Shaping a nanobody against a DUF3037 domain-containing protein

The starting design was a 117-residue nanobody seated against a largely helical patch of its target, a DUF3037 domain-containing protein from the Terrabacteria group. All structures and binding outcomes described here were computed, not measured.

Target sequence: MPYEYAVIRIVPRVERGERVNAGVVLFCRGRRFVGVALGLEPHHRDVLRILDPGIDLDRVQARLEAMRAVAAGESTAGPLAALGPAERFRWLVAPGSTVIQPSAVHAGRCLDPTATLAALYRSLASSLDVPAPRDATVP

Starting nanobody, numbered sequentially rather than by an antibody scheme: QVQLQESGGGLVQPGGSLRLSCAASGSTVSTNDVGWYRQAPGKQREPVAISLSNGVLLYAEPVKGRFTISRDNAQNKVYLQMNSLKPEDTAVYYCWLLRRDILELSWGQGTQVTVSS

Predicted structure:
Amino acid sequence: MPYEYAVIRIVPRVERGERVNAGVVLFCRGRRFVGVALGLEPHHRDVLRILDPGIDLDRVQARLEAMRAVAAGESTAGPLAALGPAERFRWLVAPGSTVIQPSAVHAGRCLDPTATLAALYRSLASSLDVPAPRDATVP
Amino acid sequence: QVQLQESGGGLVQPGGSLRLSCAASGSTVSTNDVGWYRQAPGKQREPVAISLSNGVLLYAEPVKGRFTISRDNAQNKVYLQMNSLKPEDTAVYYCWLLRRDILELSWGQGTQVTVSS
Repeated sequence: MPYEYAVIRIVPRVERGERVNAGVVLFCRGRRFVGVALGLEPHHRDVLRILDPGIDLDRVQARLEAMRAVAAGESTAGPLAALGPAERFRWLVAPGSTVIQPSAVHAGRCLDPTATLAALYRSLASSLDVPAPRDATVP
Repeated sequence: QVQLQESGGGLVQPGGSLRLSCAASGSTVSTNDVGWYRQAPGKQREPVAISLSNGVLLYAEPVKGRFTISRDNAQNKVYLQMNSLKPEDTAVYYCWLLRRDILELSWGQGTQVTVSS
């Protein structure tokens, strides 16, 4: 099945442009699936503090949790819960100039979007040393 | 703090038109997601129209082709043009604004729309 994904990046100091990969958002139209896999793991926190010692990581975590609620279509996402999966994905990957900035959207094919999301997260955003995703597309 | 103030509600005959206005302060309409909800007597709140900052427009099925959401960035306002009004459009209409950069949602106090003979 075709899918689309973007890497969720944290940009501690927007003017410097330094980026830390901290999550993945994935959309699979054929399954009506939108999902996220998000940090902040200990290594994400360590690197972000080095890049910006004054960063408010609790606020970053709260914003990541809000993105999870939107992806899931939960009522805590408010009006965004009324959007369909494709529109929720478009919202999650919209370009931004804030502390949380998605990558360009990439495409691939998968059998199981949940498993693909986990594999992309491990490969692109996690601190763990894991094999490349089985899907051919990598940012 | 973002504050939202709706206006333009009232009593109108079936087939008539109204334009709702939502004045925002404390944030800019141009960079944020905005929309309208309504709540009819005895019913749950329901979405009416959504305008995302990326240009996506969404309308609830009962209002498609009759309602139009728009923005006035210079005046920092959101509008809902409501045409061909029907009695089932009778509700309190609420605007909302989502600050995308901090993911903070704000609601207005609502304005009553009554469609009746």

The nanobody's Tyr37, Trp96, Leu105 and Trp107 gathered around target Pro79. Target Trp91 formed a hydrogen bond with binder Asp33 and lay against Leu98, Arg100 and Leu103 of the CDR3 loop. From CDR2, Ile50 and Leu58 rested on target Leu83. Each candidate was made from the working design, the best so far, and compared with it.

In silico, leucine in place of Ile50 lowered affinity for the target. Isoleucine had rested on target Leu83, whereas the variant could not be placed with confidence. The two side chains are equally large and similarly hydrophobic, so the position of the branch may have mattered.

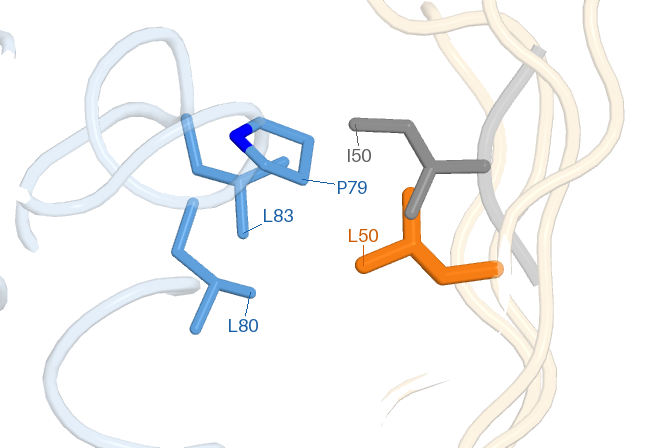
Leucine in place of Ile50, with the old side chain gray, the new one orange, and target Pro79, Leu80 and Leu83 blue. Dashes in these pictures mark polar contacts in a single prediction; the description keeps to bonds found in a majority of the models.

The candidate with tyrosine in place of Leu58 and leucine in place of Ile102 was predicted to bind far better, and became the working design. Leu58 had met target Leu83 and Glu87; the tyrosine covered Ala82 and Leu83. Binder residue 102 stayed peripheral, now grazing target Arg59 as well as Arg63. Elsewhere, binder Ile50 reached target Pro79, binder Val56 met target Glu87, and binder Arg100 added a hydrogen bond to the backbone of target Leu92. A broad ring plausibly suited the nonpolar patch, but neither swap was tested alone.

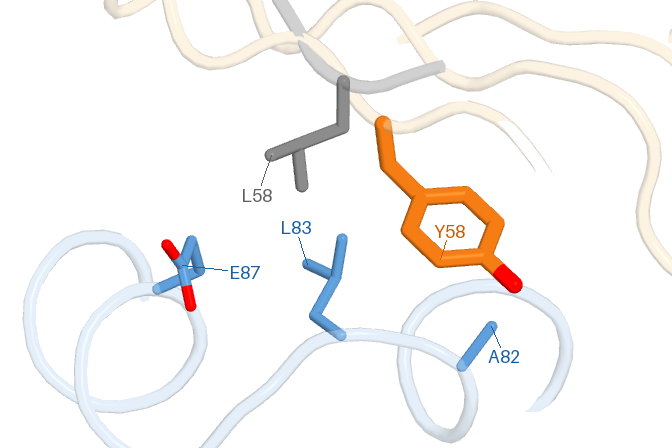
Tyrosine in place of Leu58, beside target Ala82, Leu83 and Glu87.

Substituting phenylalanine in place of Asp33 sharply reduced predicted affinity, and no reliable binding arrangement emerged. Aspartate had hydrogen-bonded to target Trp91, a role that a bulky hydrocarbon ring could not take over.

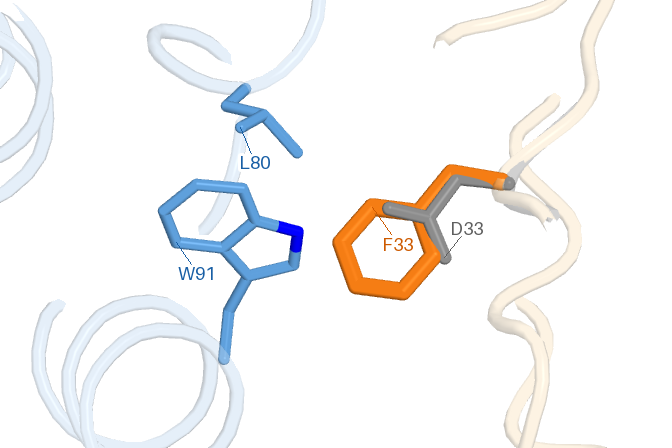
Phenylalanine in place of Asp33, laid onto the earlier design's pose, with target Leu80 and Trp91.

The model indicated that histidine in place of Asp33 greatly weakened the interface, again leaving the placement uncertain. Histidine can form hydrogen bonds, so polarity alone seemed insufficient beside target Trp91; aspartate's size or charge probably counted too.

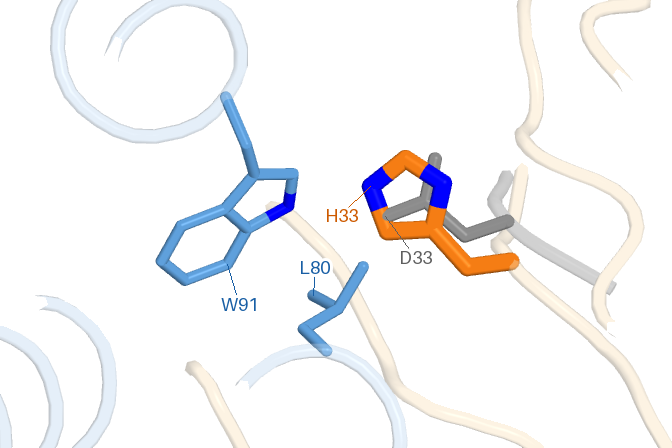
Histidine in place of Asp33, near target Leu80 and Trp91.

By computation, alanine in place of Ile50 lowered affinity. Isoleucine had spanned target Pro79 and Leu83, while alanine kept no consistent contact. A lone methyl group was presumably too short to reach this hydrophobic surface.

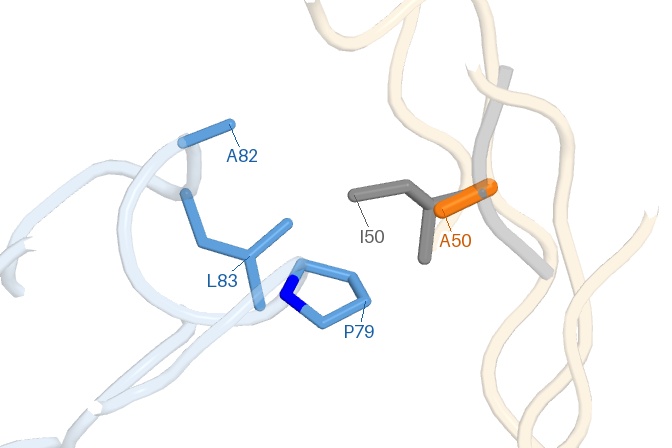
Alanine in place of Ile50, with target Pro79, Ala82 and Leu83.

The variant with tryptophan in place of Leu52 was expected to bind far worse and was dropped. In the working design, this leucine lay against target Leu83 and Trp91. The much larger indole may have crowded that space, although the modelled complex was too uncertain to show it.

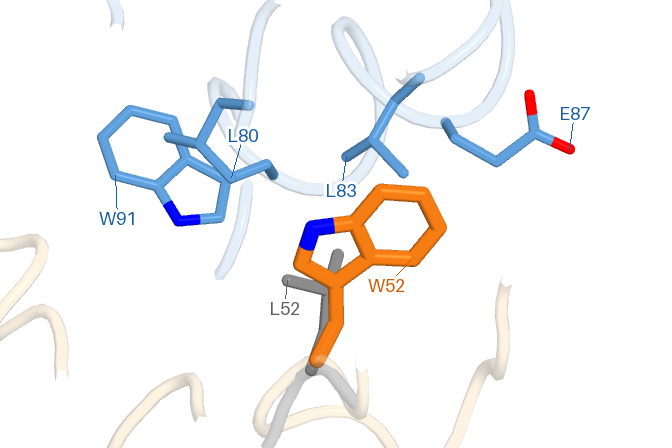
Tryptophan in place of Leu52, laid onto the earlier design's pose, with target Leu80, Leu83, Glu87 and Trp91.

Putting isoleucine in place of Asp33 cut predicted affinity steeply and left no dependable pose. Isoleucine's side chain could not supply the hydrogen bond to target Trp91. With aliphatic, aromatic and polar replacements all faring badly, the small carboxylate appeared to be specifically favored.

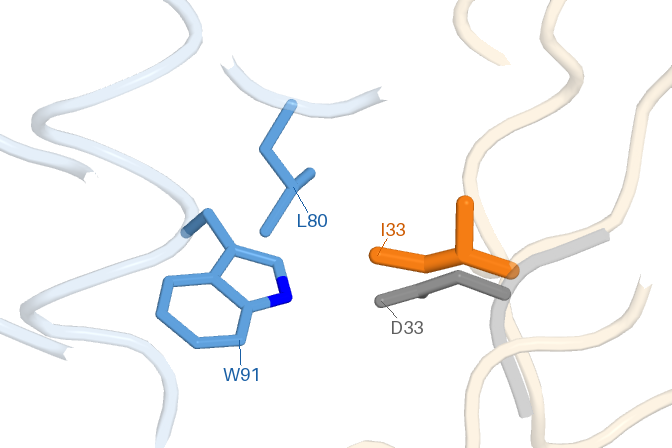
Isoleucine in place of Asp33, alongside target Leu80 and Trp91.

According to the model, tyrosine in place of Arg100 weakened the interface. Arginine had hydrogen-bonded to the target backbone at Trp91, Leu92 and Ala94; tyrosine merely leaned on Trp91. Binder Leu98 and Asp101 also lost touch with target Trp91 and Thr98, respectively, though binder Val56 gained target Arg90. Arginine's flexible reach and multiple donors probably suited backbone carbonyls better than a rigid ring did.

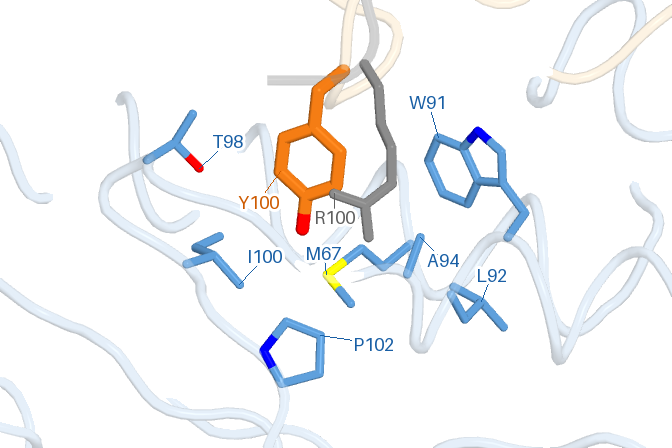
Tyrosine in place of Arg100, among target residues including Trp91, Leu92, Ala94 and Thr98.

In silico, serine in place of Leu102 raised affinity, and the swap was carried forward. Both residues only skimmed target Arg59 and Arg63. Binder Val56 gained contact with target Arg90, while binder Arg100 lost its hydrogen bond to target Leu92 and its hold on Ala94. A small polar residue may have suited this charged edge better than leucine, but the contacts did not clearly explain the gain.

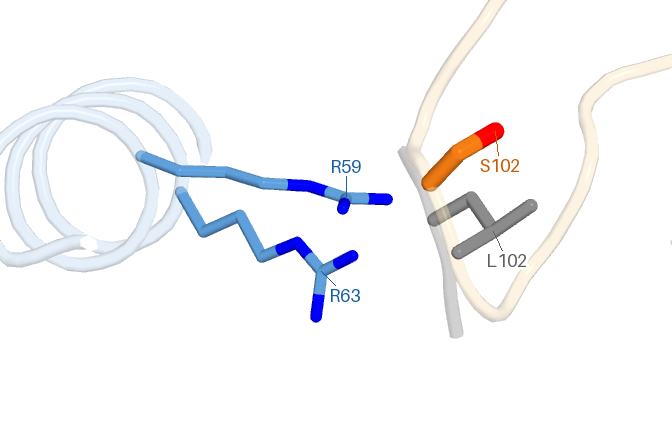
Serine in place of Leu102, near target Arg59 and Arg63.

The candidate with isoleucine in place of Leu52 was set aside, with far worse predicted binding. It kept the contact with target Trp91 but lost Leu83, and binder Val56 parted from target Arg90. Branching closer to the backbone apparently prevented residue 52 from bridging its two hydrophobic partners.

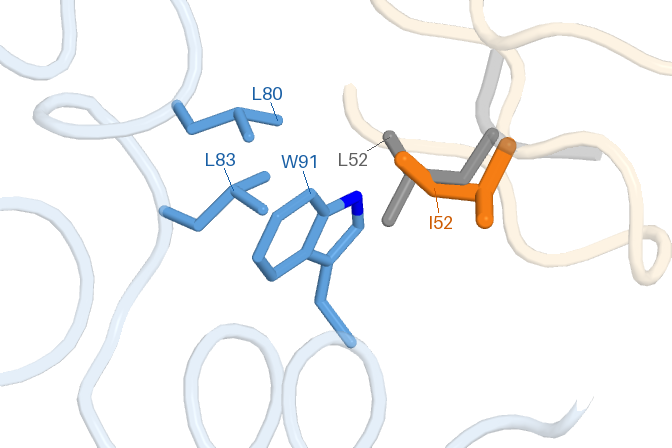
Isoleucine in place of Leu52, with target Leu80, Leu83 and Trp91.

Substituting valine in place of Ile50 reduced computed affinity. Both touched target Leu83, so the contacts offered no clear cause. Taken with the leucine and alanine results, this suggested that isoleucine's length and shape both mattered.

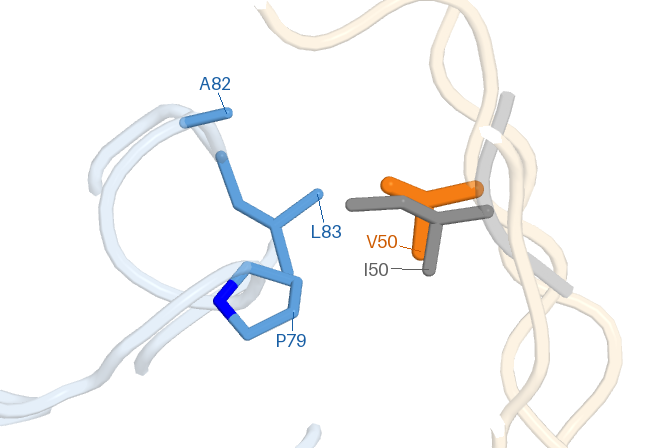
Valine in place of Ile50, beside target Pro79, Ala82 and Leu83.

In the model, glutamine in place of Ser102 together with glycine in place of Leu105 severely weakened the interface. Serine had only brushed the target, whereas leucine had rested on target Pro79; the variant could not be positioned reliably. Glycine removed a hydrophobic side chain and may have loosened CDR3, but its effect could not be separated from glutamine's.

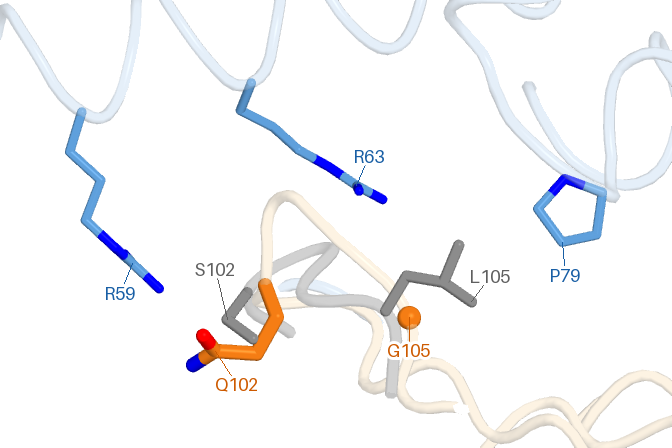
Glutamine in place of Ser102 and glycine in place of Leu105, with target Arg59, Arg63 and Pro79.

Glutamine in place of Leu52 with methionine in place of Leu105 was computed to lower affinity greatly. Glutamine retained target Trp91 but not Leu83, methionine failed to keep the contact with target Pro79, and binder Val56 lost target Glu87. Hydrophobic contact thus thinned at two sites, and either swap could have been responsible.

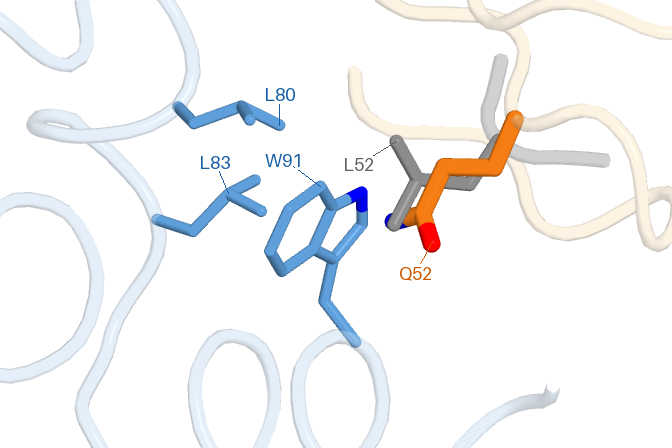
Glutamine in place of Leu52, near target Leu80, Leu83 and Trp91.

The variant with glycine in place of Tyr58 and tyrosine in place of Ser102 was predicted to bind far worse and was discarded. Glycine gave up the contacts with target Ala82 and Leu83, and the new tyrosine only grazed target Arg59. Binder Arg100 and Asp101 gained hydrogen bonds to target Ala94 and Ser97, respectively, without rescuing the candidate. Losing the ring at position 58 was a plausible cause, though it was not isolated.

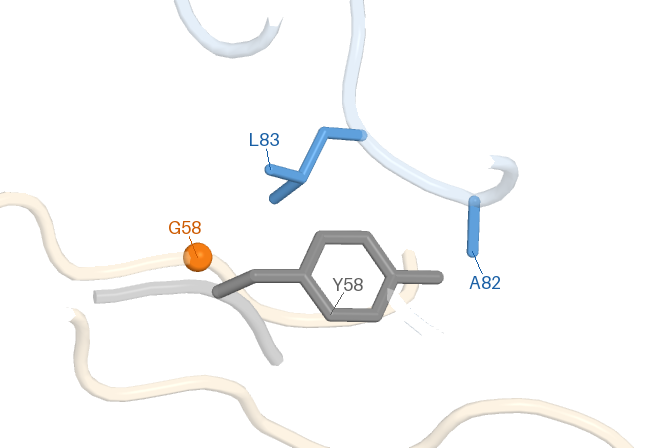
Glycine in place of Tyr58, with target Ala82 and Leu83.

Introducing tyrosine in place of Leu52 and tryptophan in place of Ser102 strongly reduced predicted affinity. Tyrosine met target Trp91 and Ala94 but abandoned Leu83. Tryptophan settled against target Arg59, Val60 and Arg63, and the backbone of binder Arg100 bonded to that same Arg63, while binder Val56 lost target Glu87 and Arg90. New contacts at the edge seemingly could not repay the losses along CDR2, although each swap's share remained unknown.

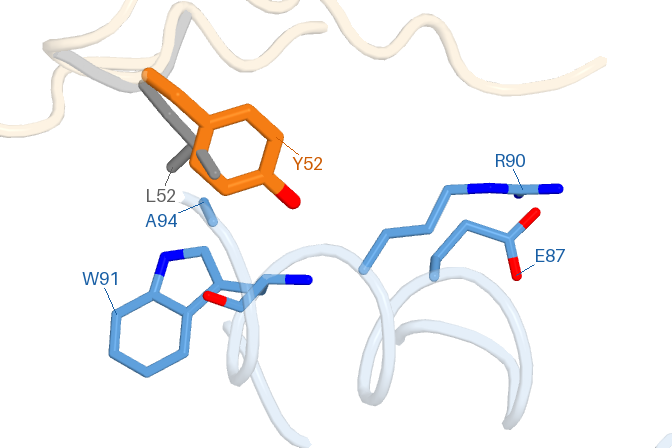
Tyrosine in place of Leu52, with the old binder laid onto the new pose, beside target Glu87, Arg90, Trp91 and Ala94.

The model suggested that threonine in place of Ser102 left the interface about as strong as before, so serine stayed. Threonine brushed only target Arg63, where serine had also skimmed Arg59, consistent with a rim position that accepted either small hydroxyl side chain.

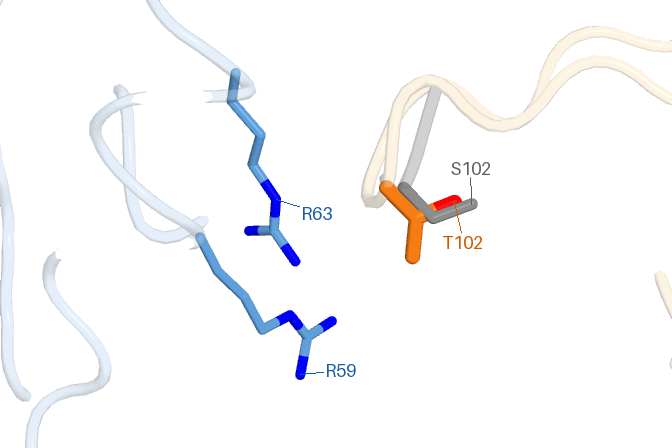
Threonine in place of Ser102, near target Arg59 and Arg63.

The best design overall carried tyrosine in place of Leu58 and serine in place of Ile102. It was predicted to bind far better than the starting nanobody, with moderate confidence in its modelled interface.

Final sequence: QVQLQESGGGLVQPGGSLRLSCAASGSTVSTNDVGWYRQAPGKQREPVAISLSNGVLYYAEPVKGRFTISRDNAQNKVYLQMNSLKPEDTAVYYCWLLRRDSLELSWGQGTQVTVSS

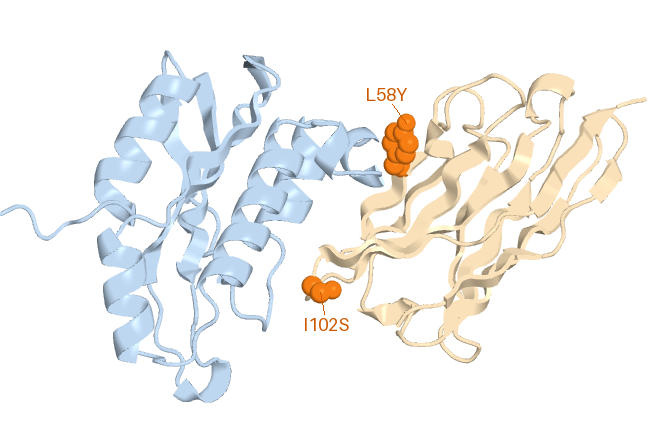
The whole final complex, with the target pale blue, the binder pale orange, and the changed side chains, Tyr58 and Ser102, as orange spheres.

Against this target, the predictions favored closely fitted hydrophobic cover over Pro79, Ala82, Leu83 and Trp91. On the binder, that meant Tyr37, Trp96, Leu105 and Trp107 around the proline, isoleucine at 50, leucine at 52 bridging target Leu83 and Trp91, and probably an aromatic ring at 58. They also favored polar anchors on target Trp91, from aspartate at binder position 33 and from arginine at 100 reaching its backbone, with a small hydroxyl residue at peripheral position 102. They argued against replacing those anchors, reshaping residues 50 or 52 even conservatively, and trading central hydrophobic contacts for extra ones at the rim.